Side-chain changes in a nanobody against a Microbacterium DUF3263 protein

Target, a DUF3263 domain-containing protein from Microbacterium: MASWPAMPAPTPADLLDFERAHPRHNGSKEEKIIRELGIGPARYYQLLARVAASPEGMQHDPLTARRVRERGSRRLVA

Starting binder, a nanobody (VHH) of 114 residues: QVQLVESGGGLVQAEGSLRLSCLVSGDTFSRAILGWYRQAPGKQREFVARIFSSGNTFYADSVRGRFTISKDNSKKTLYLQMGSLQPEDTAVYYCRLSSYGEYWGQGTQVTVSS

The site is mostly helical and rich in acidic residues. In the binder's CDR2, S53 hydrogen-bonds to target D17, S54 and N56 hydrogen-bond to target D14, F52 rests against target D14 and L37, and F58 covers target M7 and P8. Binder R50 and R96 meet target E36, I33 lies on target D17 and F18, and R31 and Y100 contact target R20.

The structures are modeled, so every binding effect is a prediction rather than a measurement. Numbering is sequential along each chain, not by an antibody scheme, and residues belong to the binder unless marked as the target's. Each step changes the reference, meaning the best design so far.

Step 1. The R31→P, F58→D, Y100→F variant is examined for binding, and the predicted result is a loss relative to the reference. R31 in CDR1 had a backbone hydrogen bond to target R20, Y100 in CDR3 leaned on the same residue, and F58 covered target M7 and P8. The variant has no reliable bound structure. A carboxylate may suit that nonpolar patch poorly, but no single change can be blamed.

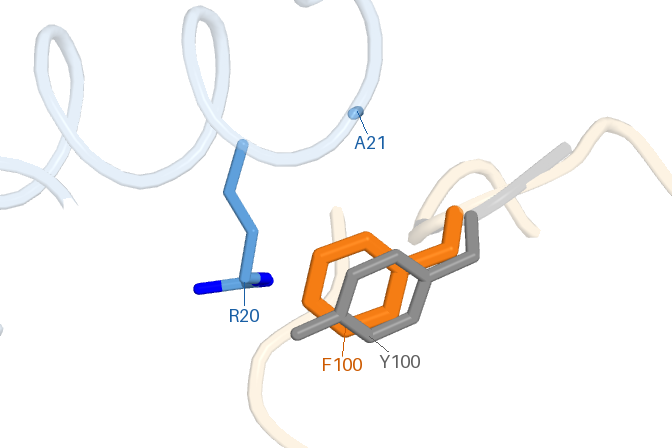
Y100→F overlaid on the reference pose near target R20 and A21, with the old side chain gray, the new one orange and target residues blue. Each close-up shows one of several predicted models, with close polar atoms joined by dashes; the discussion ignores those that don't recur across predictions.

Step 2. Consider S53→G, S54→G and E102→D. Predicted affinity is lowered. The serines had offered hydrogen bonds to target D17 and D14, while E102 in CDR3 only grazed target K32. The binder can no longer be placed with confidence, possibly because glycine removes the hydroxyls and loosens CDR2, although the changes are not separated.

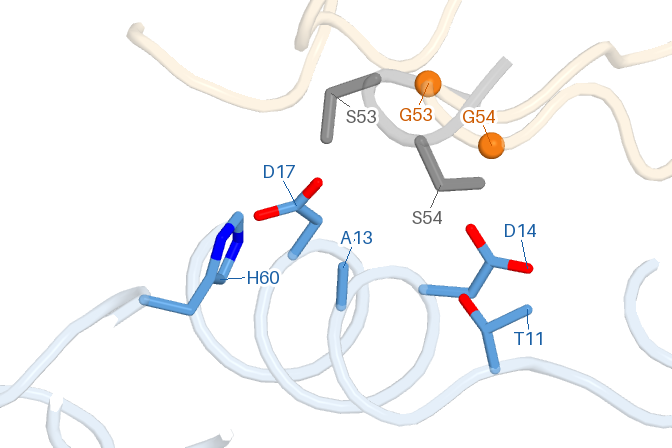
S53→G and S54→G, with target T11, A13, D14, D17 and H60.

Step 3. The A32→V change is about neutral for predicted binding and is not kept. Either side chain at this CDR1 position only brushes target R20. Elsewhere, target E36 gains a hydrogen bond from Y37, packing from F47 and a salt bridge from R50, without evident net benefit.

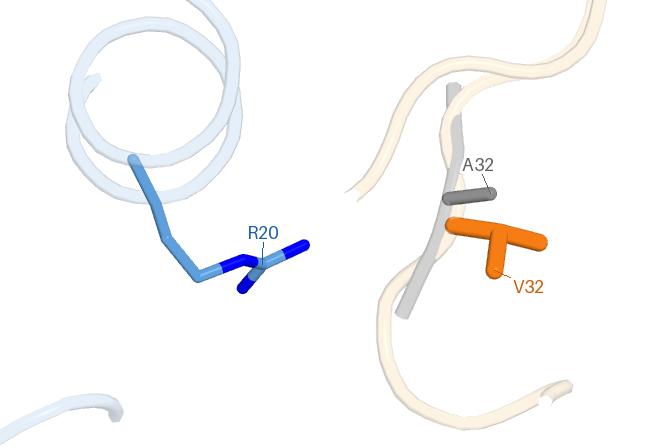
A32→V beside target R20.

Step 4. F52→H is likely a setback for modeled binding. The phenyl ring lay against target D14 and L37, and the histidine variant finds no dependable placement. A smaller, more polar ring is presumably a poorer partner for the leucine.

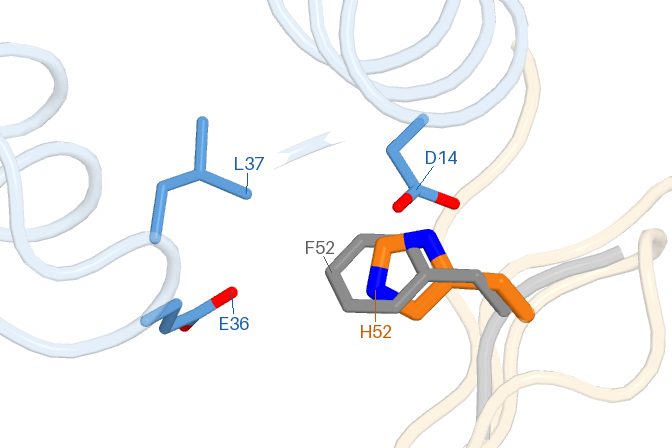
F52→H, with target D14, E36 and L37.

Step 5. For the S54→Y variant, the computed result is a gain in binding, and it becomes the reference. Serine's hydrogen bond to target D14 gives way to a ring that lies against target A13 and H60 and hydrogen-bonds to that histidine. R50 also gains a salt bridge with target E36, while F52 and N56 settle against target D17 and D14, respectively. Tyrosine appears to reach a surface that serine is too short to use.

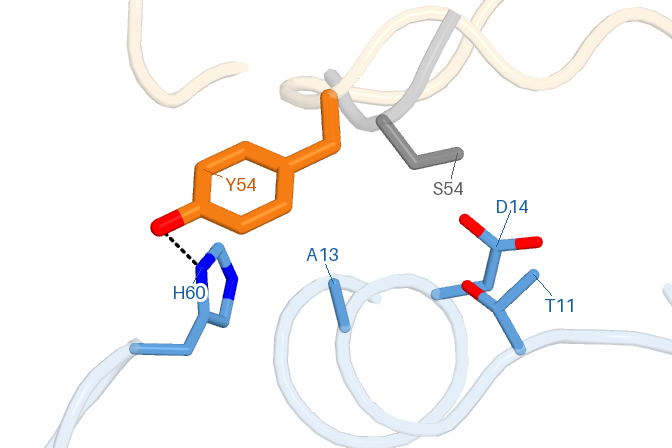
S54→Y, with target T11, A13, D14 and H60.

Step 6. Consider N56→R. Relative to the reference, predicted affinity is sharply lowered. Asparagine touched and hydrogen-bonded to target D14. Arginine forms a salt bridge there, lies along target T11 and D14, and hydrogen-bonds to the backbone of target P8 and A9. These attractive local contacts do not explain the result. The cost may lie elsewhere, since R50 loses a hydrogen bond to the backbone of target E36 and F52 leaves target D17.

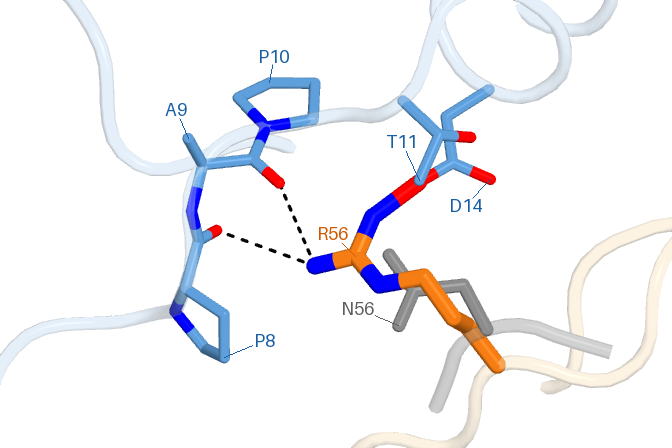
N56→R, with target P8, A9, P10, T11 and D14.

Step 7. The R31→S change badly hurts predicted binding, leaving no trustworthy complex. R31 made a backbone hydrogen bond to target R20, with its charge close to that like-charged side chain. Serine could in principle keep the bond and relieve the repulsion, so these contacts leave the loss unexplained.

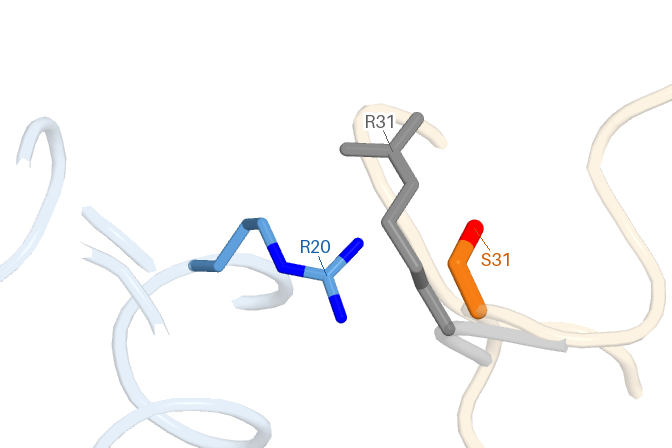
R31→S beside target R20.

Step 8. S98→A is likely an improvement in modeled binding, and it joins Y54 in the reference. Both residues barely reach target A21 and H22, but the surrounding CDR3 engages more closely. Y100 and G101 gain main-chain hydrogen bonds with the backbone of target R20 and A21, and E102 settles on target H22. Meanwhile, R50 loses its bond to the backbone of target E36, and N56 its packing on target D14. Removing the hydroxyl may favor a better-fitting loop shape.

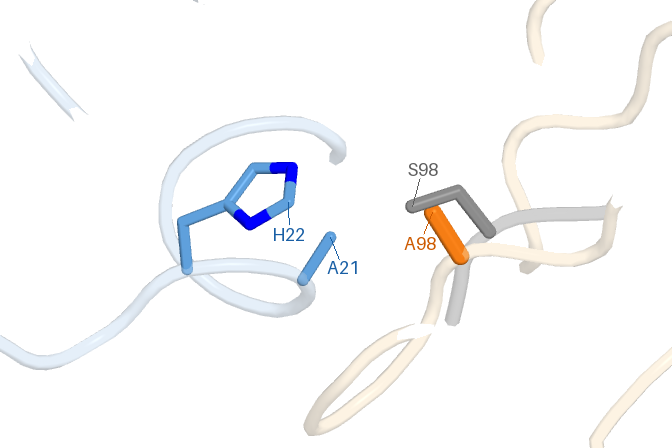
S98→A, with target A21 and H22.

Step 9. Binding is examined for F52→D, and the predicted result is a large loss. The ring had contacted target D14, D17 and L37, and the variant has no convincing bound pose. Aspartate removes nonpolar surface and brings negative charge toward acidic residues, both plausible penalties.

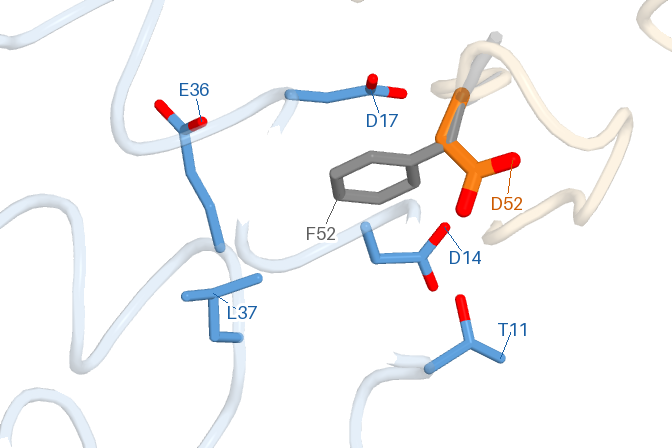
F52→D overlaid on the reference pose, with target T11, D14, D17, E36 and L37.

Step 10. Consider Y54→G. Expected affinity is greatly lowered. The packing on target A13 and H60 and the hydrogen bond to the histidine disappear, leaving a glancing contact with target D17. The main-chain bonds from Y100 and G101 to target R20 and A21 also go, suggesting that the tyrosine helps seat the binder well beyond CDR2.

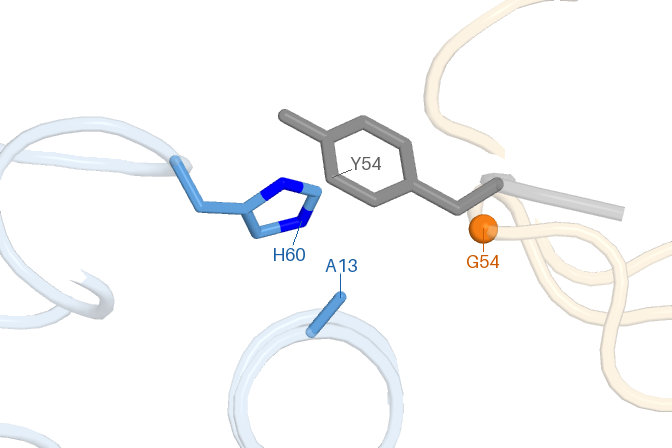
Y54→G, with target A13 and H60.

Step 11. The E102→M change severely hurts computed binding. Glutamate rested on target H22 and formed a salt bridge with target K32, despite the like charge of target E36 nearby. With methionine, the binder's placement is uncertain. The pairing with lysine may be worth more than relief from that repulsion.

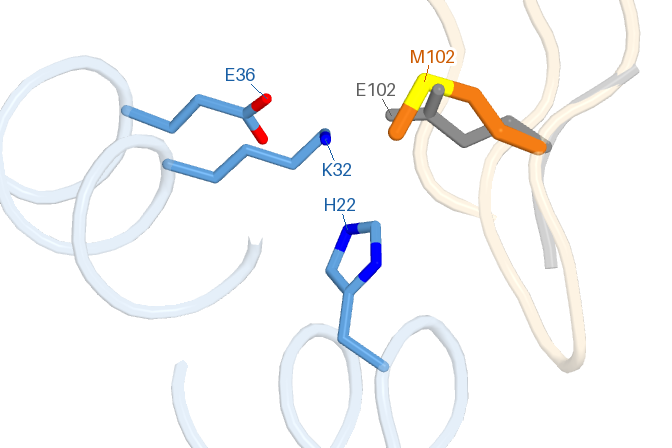
E102→M overlaid on the reference pose, with target H22, K32 and E36.

Step 12. R96→L is predicted to be a major setback. This CDR3 arginine formed a salt bridge with target E36, whereas leucine keeps no consistent contact. Y37 gains a hydrogen bond to target E36, and E102 no longer sits near that like charge, but neither effect appears to replace the ion pair.

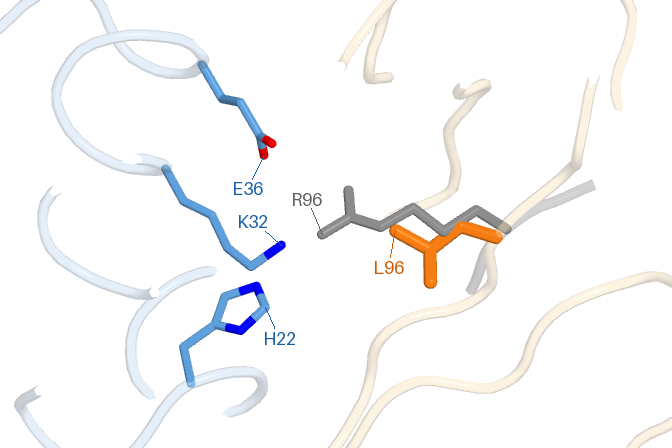
R96→L, with target H22, K32 and E36.

Step 13. For A32→W, the modeled result is a large loss of binding. Alanine made only marginal contact with target R20, and tryptophan yields no reliable complex. Since valine was tolerated in step 3, the position probably has room for a small side chain but not a bulky indole.

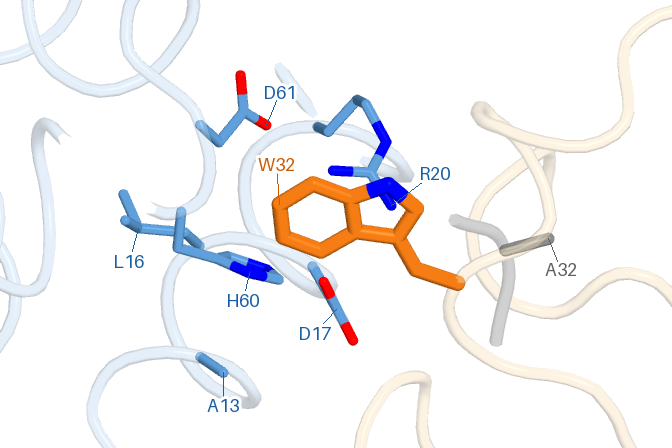
A32→W overlaid on the reference pose, with target A13, L16, D17, R20, H60 and D61.

Step 14. Consider R96→P. Predicted affinity falls steeply, and no well-defined pose remains. Like leucine, proline cannot supply the salt bridge to target E36. It also lacks a backbone NH and may distort the base of CDR3.

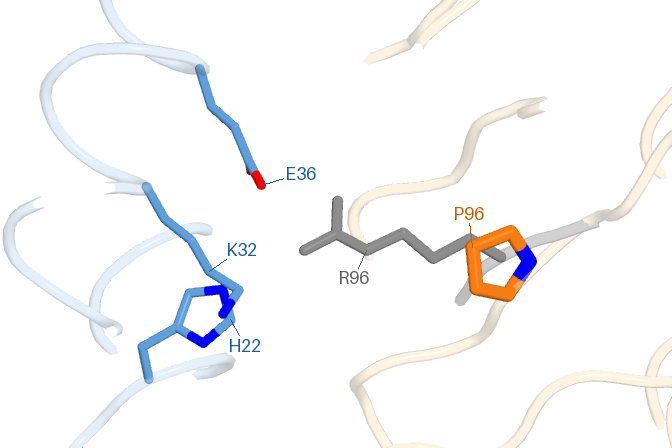
R96→P overlaid on the reference pose, with target H22, K32 and E36.

Step 15. Together, A32→M, Y54→Q and Y100→K greatly hurt predicted binding, and the binder cannot be placed securely. The changes enlarge a residue near target R20, take the ring off target A13 and H60, and replace the tyrosine lying on target R20 with a like charge. Each could be costly, but their shares are unknown.

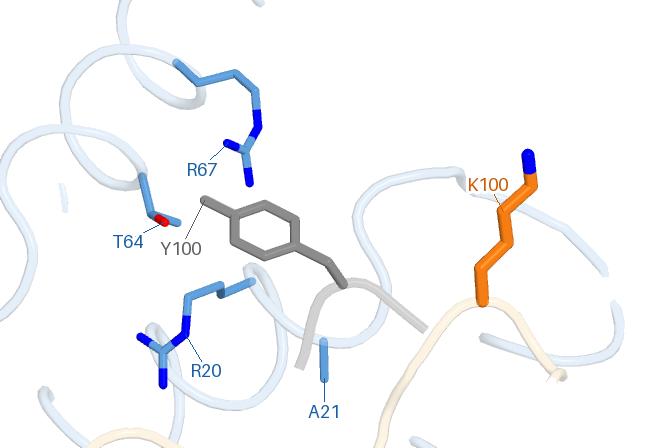
Y100→K overlaid on the reference pose, with target R20, A21, T64 and R67.

Step 16. The combination of S53→Y, Y54→F and S99→T is likely a severe setback for modeled binding. S53 had hydrogen-bonded to target D17, Y54 to target H60, and S99 to target R20. The variant gives no dependable structure. Crowding at 53, the missing hydroxyl at 54 and branching at 99 are all possible causes.

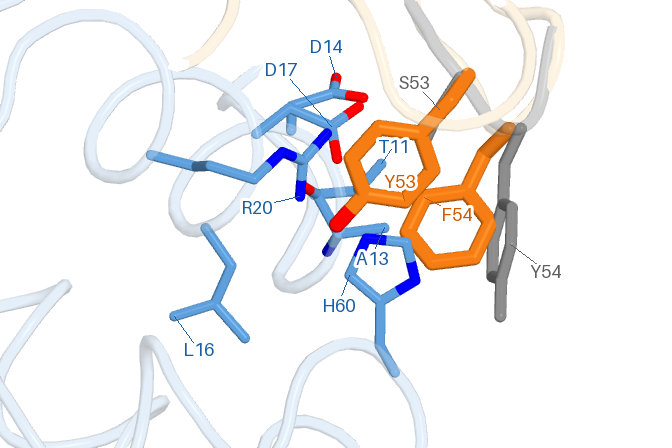
S53→Y and Y54→F overlaid on the reference pose, with target residues including A13, D14, D17 and H60.

Step 17. Binding is examined for R50→K, and the computed result is a large loss, with no credible pose. This CDR2 arginine lay against target E36 and formed a salt bridge with it. Lysine keeps the charge, so the reach and flat, hydrogen-bonding guanidinium group of arginine probably matter too.

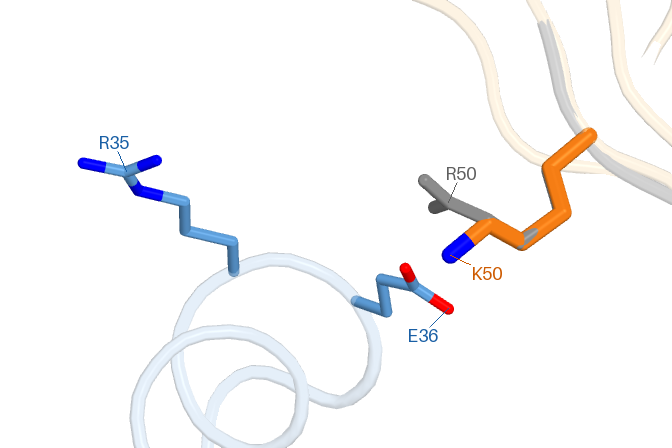
R50→K overlaid on the reference pose, with target R35 and E36.

Step 18. Consider R31→K, N56→R and S99→Y. Predicted affinity is raised, and all three enter the reference. K31 keeps the backbone hydrogen bond to target R20 and avoids the close approach of like charges, though it gives up a salt bridge that R31 made with target D61. R56 replaces a hydrogen bond to target D14 with a salt bridge and lies along target T11 and D14. Y99 trades a hydrogen bond to target R20 for packing against it, and Y100 gains contact with target P23. N56→R alone was strongly unfavorable in step 6, so its effect seems to depend on its companions or on A98. No single change can take the credit.

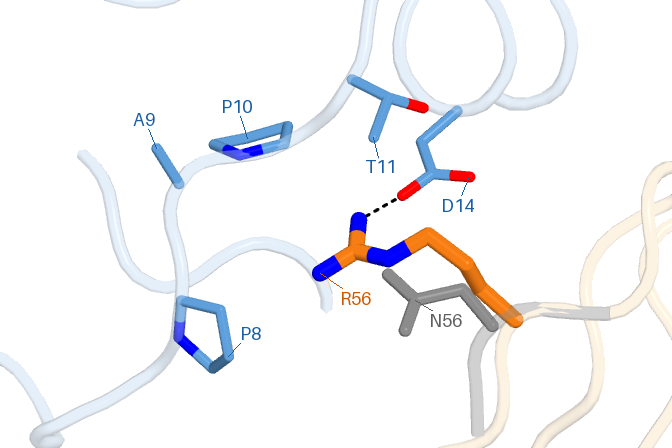
N56→R, with target P8, A9, P10, T11 and D14.

Step 19. The R96→P change, made in the updated reference, badly hurts predicted binding. The salt bridge to target E36 disappears, proline holds no lasting contact, and the binder adopts a different pose. As in steps 12 and 14, the arginine appears to act as an anchor.

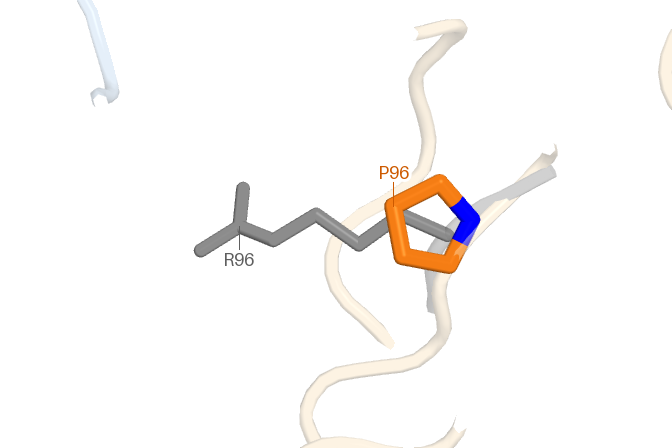
R96→P, with the reference binder overlaid on the variant's pose and no target residue drawn.

The best design overall comes from step 18. It carries R31→K, S54→Y, N56→R, S98→A and S99→Y, has a confidently modeled interface, and is predicted to bind far better than the starting binder.

Final sequence: QVQLVESGGGLVQAEGSLRLSCLVSGDTFSKAILGWYRQAPGKQREFVARIFSYGRTFYADSVRGRFTISKDNSKKTLYLQMGSLQPEDTAVYYCRLAYYGEYWGQGTQVTVSS

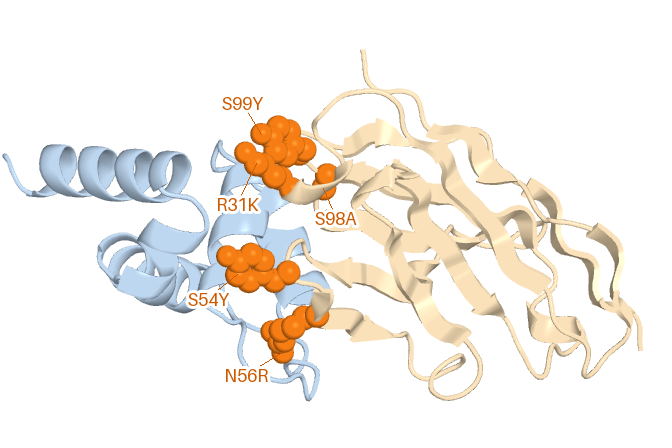
The whole final complex, with the target pale blue, the binder pale orange and side chains that differ from the start as orange spheres.

The predictions favor a binder that complements this target's charges and lays aromatic rings on the surfaces between them. The clearest preferences are for arginine at 50 and 96 facing target E36, phenylalanine at 52 against target D14, D17 and L37, tyrosine at 54 reaching target A13 and H60, and glutamate at 102 beside target H22 and K32. Alanine is favored over serine at 98, apparently because it helps CDR3 pair with the target backbone. Position 31 seems to suit a long basic side chain, and position 32 a small one. S53 at target D17, R56 at target D14, F58 on target M7 and P8, and Y99 and Y100 around target R20 also line the interface, though only grouped changes support them.

The predictions disfavor removing the charge at 96 or 102, swapping R50 for lysine, placing a polar or acidic residue at 52, shrinking 31 to serine, stripping the ring from 54, and adding great bulk at 32. They also suggest judging any new contact by what happens across the rest of the interface.